Side-chain edits in a nanobody against a peptidase A2 domain

The target is a peptidase A2 domain-containing protein from the Microgenomates group: MALIFPFEKRTSSIFKEVFRPVAQVFLYSEAKKIWYEIWMIVDTGADYTLLPKHLADRLGIDLNKECQLFKTSGIGGEEKVYLKKNLKVKIGNWARVVPVGFLNKENIPPLLGRQGFLETFEVLFSSNHTINFSVK

The starting binder is a 120-residue nanobody: QLQLQESGPGLVKPSETLSLTCTVSGGFIPDFFIKWSWIRQPPGKGLEWIGHIDYEGNTNYNPSLKNRVTISVDTSKNQFSLKLSSVTAADTAVYYCARELEPKGKYDSRGQGTLVTVSS

Predicted structure:
Amino acid sequence: MALIFPFEKRTSSIFKEVFRPVAQVFLYSEAKKIWYEIWMIVDTGADYTLLPKHLADRLGIDLNKECQLFKTSGIGGEEKVYLKKNLKVKIGNWARVVPVGFLNKENIPPLLGRQGFLETFEVLFSSNHTINFSVK
Amino acid sequence: QLQLQESGPGLVKPSETLSLTCTVSGGFIPDFFIKWSWIRQPPGKGLEWIGHIDYEGNTNYNPSLKNRVTISVDTSKNQFSLKLSSVTAADTAVYYCARELEPKGKYDSRGQGTLVTVSS
Repeated sequence: MALIFPFEKRTSSIFKEVFRPVAQVFLYSEAKKIWYEIWMIVDTGADYTLLPKHLADRLGIDLNKECQLFKTSGIGGEEKVYLKKNLKVKIGNWARVVPVGFLNKENIPPLLGRQGFLETFEVLFSSNHTINFSVK
Repeated sequence: QLQLQESGPGLVKPSETLSLTCTVSGGFIPDFFIKWSWIRQPPGKGLEWIGHIDYEGNTNYNPSLKNRVTISVDTSKNQFSLKLSSVTAADTAVYYCARELEPKGKYDSRGQGTLVTVSS
């Protein structure tokens, strides 16, 4: 059975309306023993899942002890990414343990990426502006 | 699991400021796709939208209440707050905090509500 989310409809100065694939995702905090709900853009262009850095504290993740620091190049210069290799993430009842990068940039939406997560699903981007997750 | 809980005084004197706080657990303030809202239900009446605040801090208020409403966030406590100034008996209501989810345009979660009575 597929888990289906409608795209997010946004106003655009260029196109009037754009529709973006989003999903209801849950992140597990080992420190707090609870699942946190967050909506994320489904981003097939992202190698791994990316979160704003300030969410690490909310999840009880110590960036210095639990993450490996990388520098990455992008538009606007170099960015620091704190990579946690093993965060529990679920959609509906399908849980995975995935790498997650915490990015030091304030106005970036959370991005749900491929490594360990999107690659483990059949993902349909429907012309009806829904995104459908299923497993074989 | 996402939970919202209202807190604040249940009795407010006329002309004073009603002040309520909503604590969010199992979710995040800010969240890019979420607006955090205050609504109320006066006795014997339907739900009335008070206003909301988005992830950028932009607020939007009910025009009938616009000059009296302030909504703010405290991201460090994962809370958002309502201040309603110059209250009268007409402001007596059950007050709810709620999550307004775009694109659905309605509340998919709300607190249990807290009765605020405006009385001498």

The site spans target strands carrying Glu37 and Trp39, a helix carrying Leu55, Arg58 and Leu59, and a loop from Asn107 to Pro110. The nanobody meets it mainly through its first and third binding loops, CDR1 and CDR3. Numbering is sequential along each chain, not by an antibody scheme. All structures and binding effects here come from computation rather than measurement. Each variant is made from, and compared with, the best design so far, called the working design.

According to the structural model, editing Gly26 to Phe in CDR1 leaves binding about the same. The backbone hydrogen bond to target Glu37 survives, and the new ring rests on target Ile34. Contacts elsewhere both form and break, with no net benefit, so Gly26 stays.

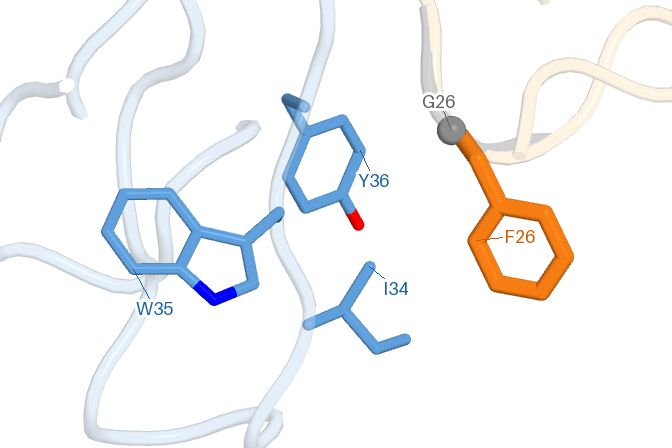
Gly26 to Phe beside target Ile34, Trp35 and Tyr36, with the old side chain gray, the new one orange and target residues blue. Each close-up shows one of several predicted models, with close polar atoms joined by dashes; the description keeps to bonds found in a majority of the models.

Combining Phe32 to Tyr, Leu101 to Val and Lys104 to Tyr strengthens predicted binding. In CDR1, Tyr32 keeps a ring against the target loop, exchanging contact with target Pro110 for Arg10. In CDR3, Val101 still meets target Trp39, while Tyr104 lies against target Pro6 and Trp39, where lysine had no steady partner. This comparison cannot divide the credit, and all three edits enter the working design.

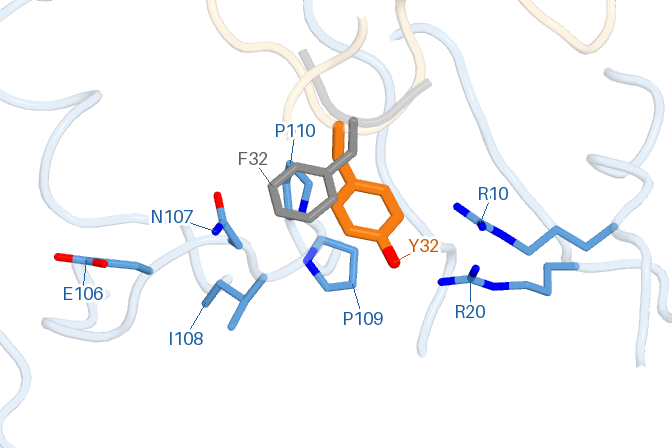
Phe32 to Tyr near target Arg10, Arg20 and Asn107 to Pro110.

After Tyr32 to Asp, computed binding is greatly reduced. Tyrosine leans on target Arg10 and Asn107 to Pro109, whereas the variant cannot be placed reliably. A short, charged side chain probably covers this partly nonpolar surface poorly.

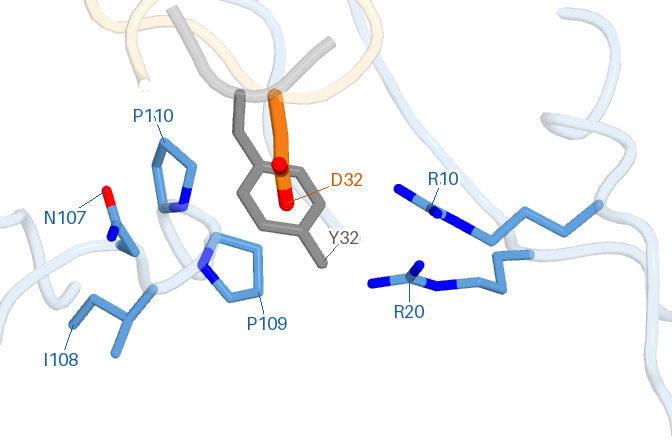
Tyr32 to Asp, overlaid on the earlier pose, near target Arg10, Ile108 and Pro109.

With Asp31 to Lys in CDR1, the modelled association deteriorates sharply. Aspartate only grazes target Glu37, Ile38 and Trp39, and the variant has no dependable placement. The edit reverses charge and adds length, but these faint contacts do not explain so large a loss.

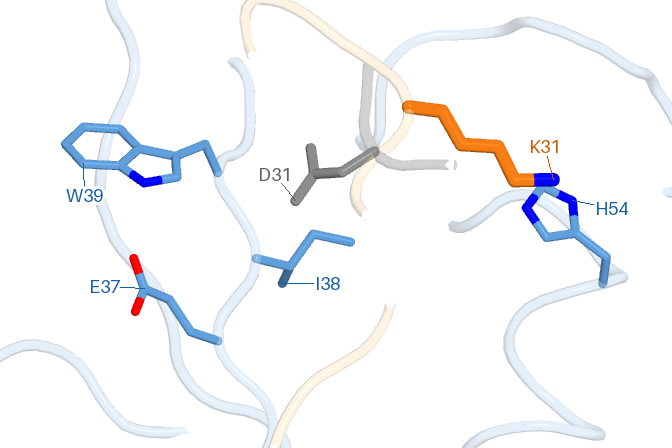
Asp31 to Lys, overlaid on the earlier pose, near target Glu37, Ile38, Trp39 and His54.

The Asp31 to Glu variant is predicted to bind more weakly than the working design. Its position on the target is also uncertain. Keeping the negative charge costs less than reversing it, which suggests that both charge and short length matter. Asp31 stays.

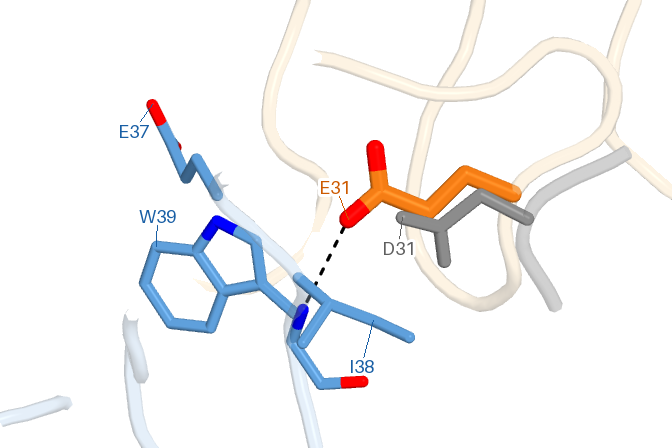
Asp31 to Glu beside target Glu37, Ile38 and Trp39.

Modelling Phe28 to His suggests much poorer binding. This CDR1 phenylalanine sits between strand and helix, among target Tyr36, Ile38, Leu55, Arg58 and Leu59. The smaller, more polar histidine presumably suits that largely hydrophobic patch badly, and no clear binding arrangement emerges.

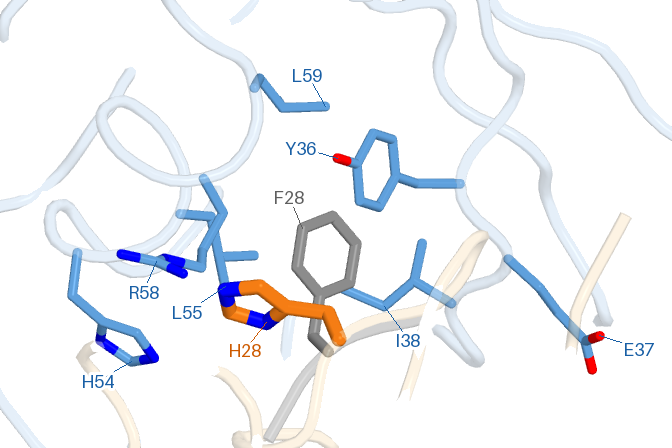
Phe28 to His, overlaid on the earlier pose, among target Tyr36, Ile38, Leu55, Arg58 and Leu59.

According to the model, Gly27 to Leu greatly decreases binding. This CDR1 glycine only brushes target Tyr36 and Glu37, yet the variant has no trustworthy orientation. There may be little room for a side chain, or the loop may need backbone angles that glycine adopts most easily.

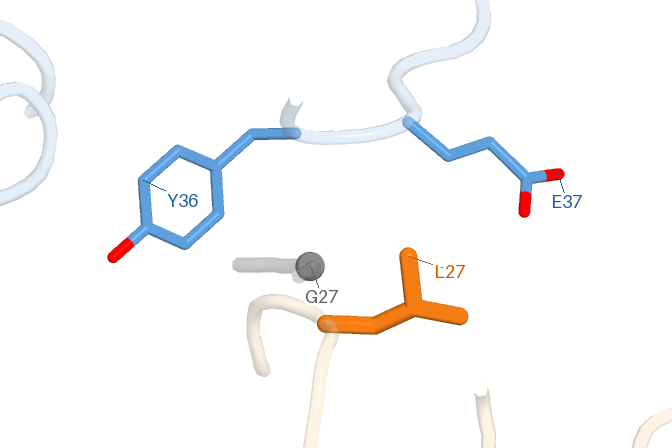
Gly27 to Leu beside target Tyr36 and Glu37.

Editing Tyr104 to Gln leaves predicted binding essentially unchanged. Glutamine keeps the contact with target Trp39 but loses target Pro6, while binder Pro103 now reaches Trp39, perhaps compensating. A ring seems dispensable here, though the working design keeps Tyr104.

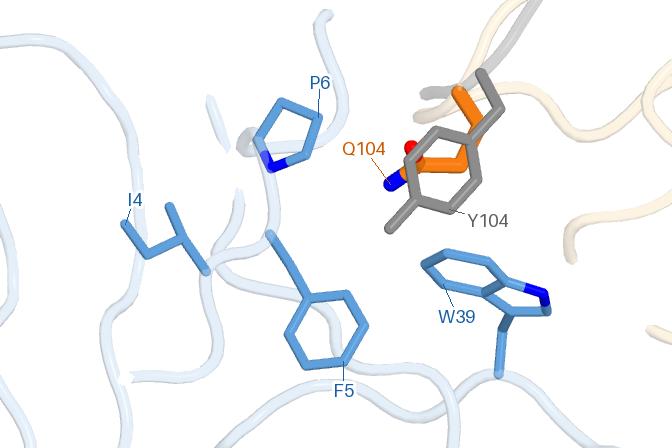
Tyr104 to Gln near target Phe5, Pro6 and Trp39.

After Gly27 to Glu, expected binding falls steeply. Glycine's light contact again gives way to an uncertain placement. Repulsion from target Glu37 could contribute, but neutral leucine also fares badly, so crowding or backbone strain is the likelier shared cause.

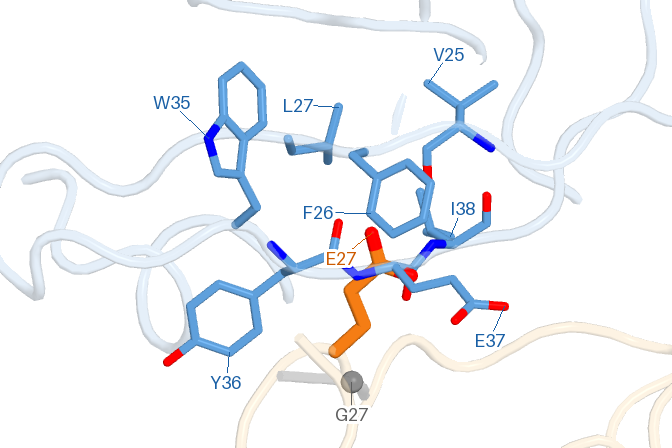
Gly27 to Glu, overlaid on the earlier pose, near target Trp35, Tyr36 and Glu37.

With Glu102 to Ile in CDR3, the modelled association seems to hold. Either side chain merely skims target Glu8, while binder Pro103 shifts its contact from target Pro6 to Val22. With no clear gain, the edit is set aside.

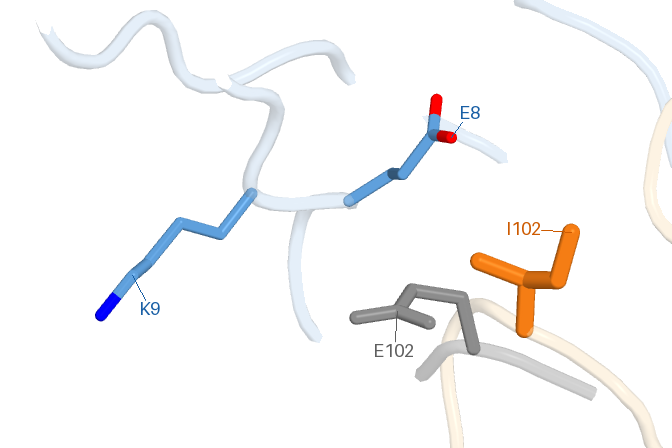
Glu102 to Ile beside target Glu8 and Lys9.

Against the working design, the Tyr32 to Glu variant is predicted to bind far more weakly. No reliable arrangement replaces the ring's contacts with the target loop. Glutamate reaches farther than aspartate but is also costly, suggesting that an acid cannot replace the aromatic surface, even with target arginines nearby.

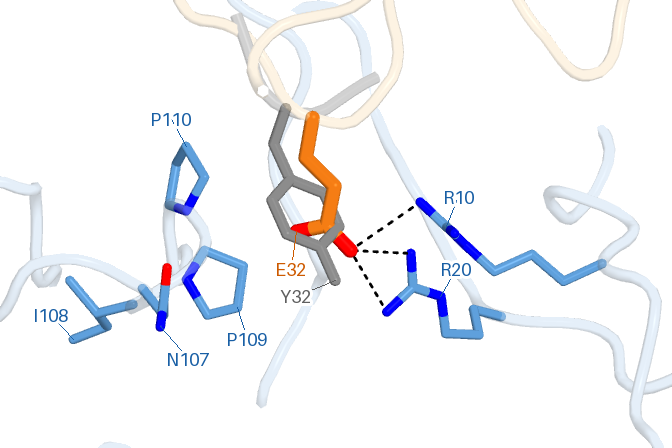
Tyr32 to Glu near target Arg10, Arg20 and Asn107 to Pro110.

Modelling Val101 to Leu suggests better binding. Both residues touch target Trp39, but the longer leucine may fit its broad indole ring more closely. The starting residue thus returns to the working design, which implies that the earlier combined gain came from Tyr32, Tyr104 or both.

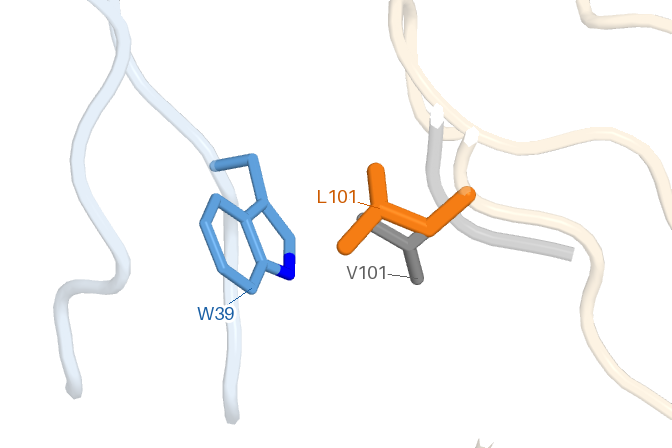
Val101 to Leu beside target Trp39.

According to the model, combining Tyr32 to His, Glu56 to Leu and Pro103 to Val decreases binding severely. Beforehand, Tyr32 lies along the target loop, Glu56 in CDR2 just reaches target Asn107, and Pro103 in CDR3 meets target Pro6. The variant's contacts are uncertain, and the loss cannot be assigned to one edit.

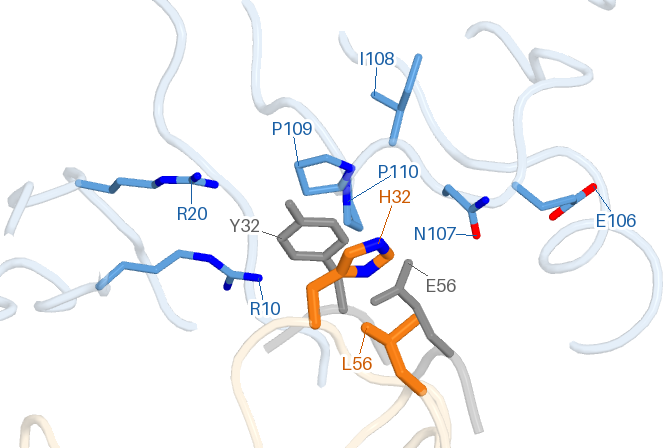
Tyr32 to His and Glu56 to Leu near target Arg10, Arg20 and Asn107 to Pro110.

Together, Phe28 to Leu, Pro30 to Gly and Glu56 to Asp greatly weaken predicted binding. In the working design, Phe28 fills its hydrophobic patch, Pro30 in CDR1 rests on target His54, and Glu56 is peripheral. The variant settles into no convincing position. Lost bulk and a looser CDR1 are plausible causes, though neither is isolated.

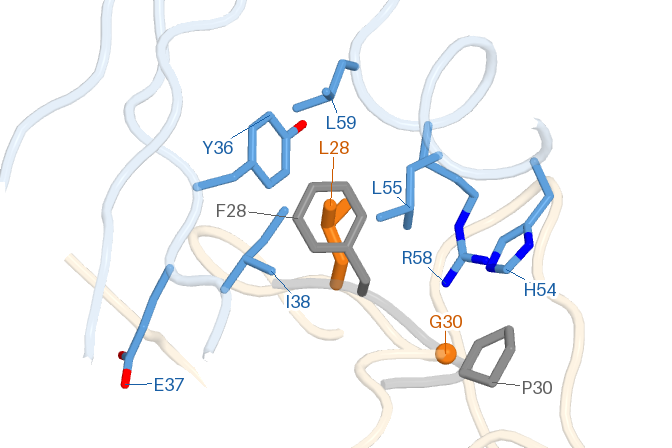
Phe28 to Leu and Pro30 to Gly near target Tyr36, Ile38, His54, Leu55 and Arg58.

After Glu102 to Val, computed binding is greatly improved, and the edit is kept. The residue stays marginal, grazing target Glu8 in place of Lys9. Elsewhere, the backbone of binder Pro30 gains a hydrogen bond to target His54, and binder Tyr32 and Phe33 reach target Pro110 as Tyr32 leaves target Asn107. Removing a charge is an incomplete explanation, since isoleucine brought no gain, albeit beside Val101 rather than Leu101. Valine may act indirectly, by changing how the loops sit.

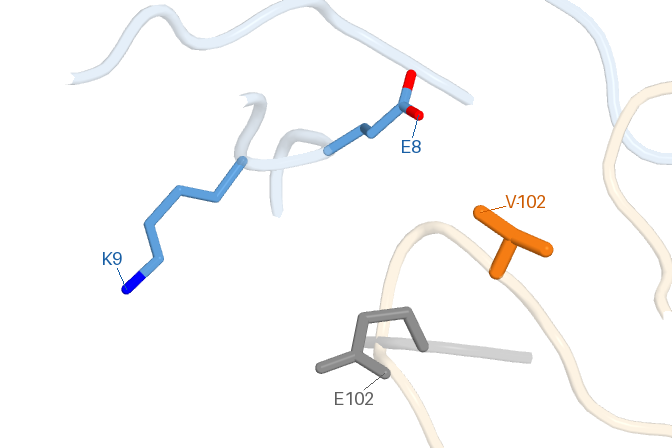
Glu102 to Val beside target Glu8 and Lys9.

With Pro103 to Ser, the predicted association becomes much weaker. Serine retains proline's contact with target Glu8 but loses target Val22. The hydrogen bond to target His54 and the contacts with target Pro110 also vanish, and new ones with target Arg58 and Arg10 do not make up the loss. Proline's ring probably supplies both nonpolar surface and a useful loop shape, and it stays.

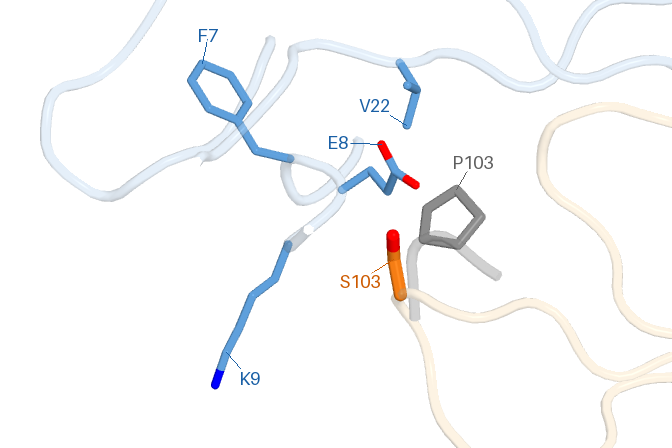
Pro103 to Ser near target Phe7, Glu8, Lys9 and Val22.

The best design overall carries Phe32 to Tyr, Glu102 to Val and Lys104 to Tyr, and is predicted to bind far better than the start: QLQLQESGPGLVKPSETLSLTCTVSGGFIPDYFIKWSWIRQPPGKGLEWIGHIDYEGNTNYNPSLKNRVTISVDTSKNQFSLKLSSVTAADTAVYYCARELVPYGKYDSRGQGTLVTVSS

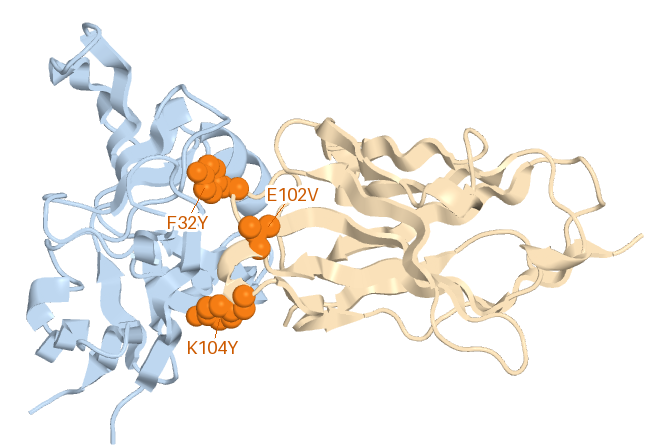
The final complex, with the target pale blue, the binder pale orange and side chains that differ from the start as orange spheres.

The predictions favor a binder with an aromatic CDR1: Phe28 between the target's strand and helix, Tyr32 along its loop and hydrogen-bonded to its Arg20, and the unedited Phe33 against its strands. They also favor keeping Gly27 and Asp31, despite their sparse contacts. Target Glu37 is held by the backbone of binder Gly26 and a salt bridge from binder Arg99.

In CDR3, the predictions prefer Leu101 against target Trp39, a compact Val102 and a rigid Pro103, with either tyrosine or glutamine at 104. They disfavor acids at 32, histidine at 28, bulky side chains at 27, longer charged residues at 31 and serine at 103.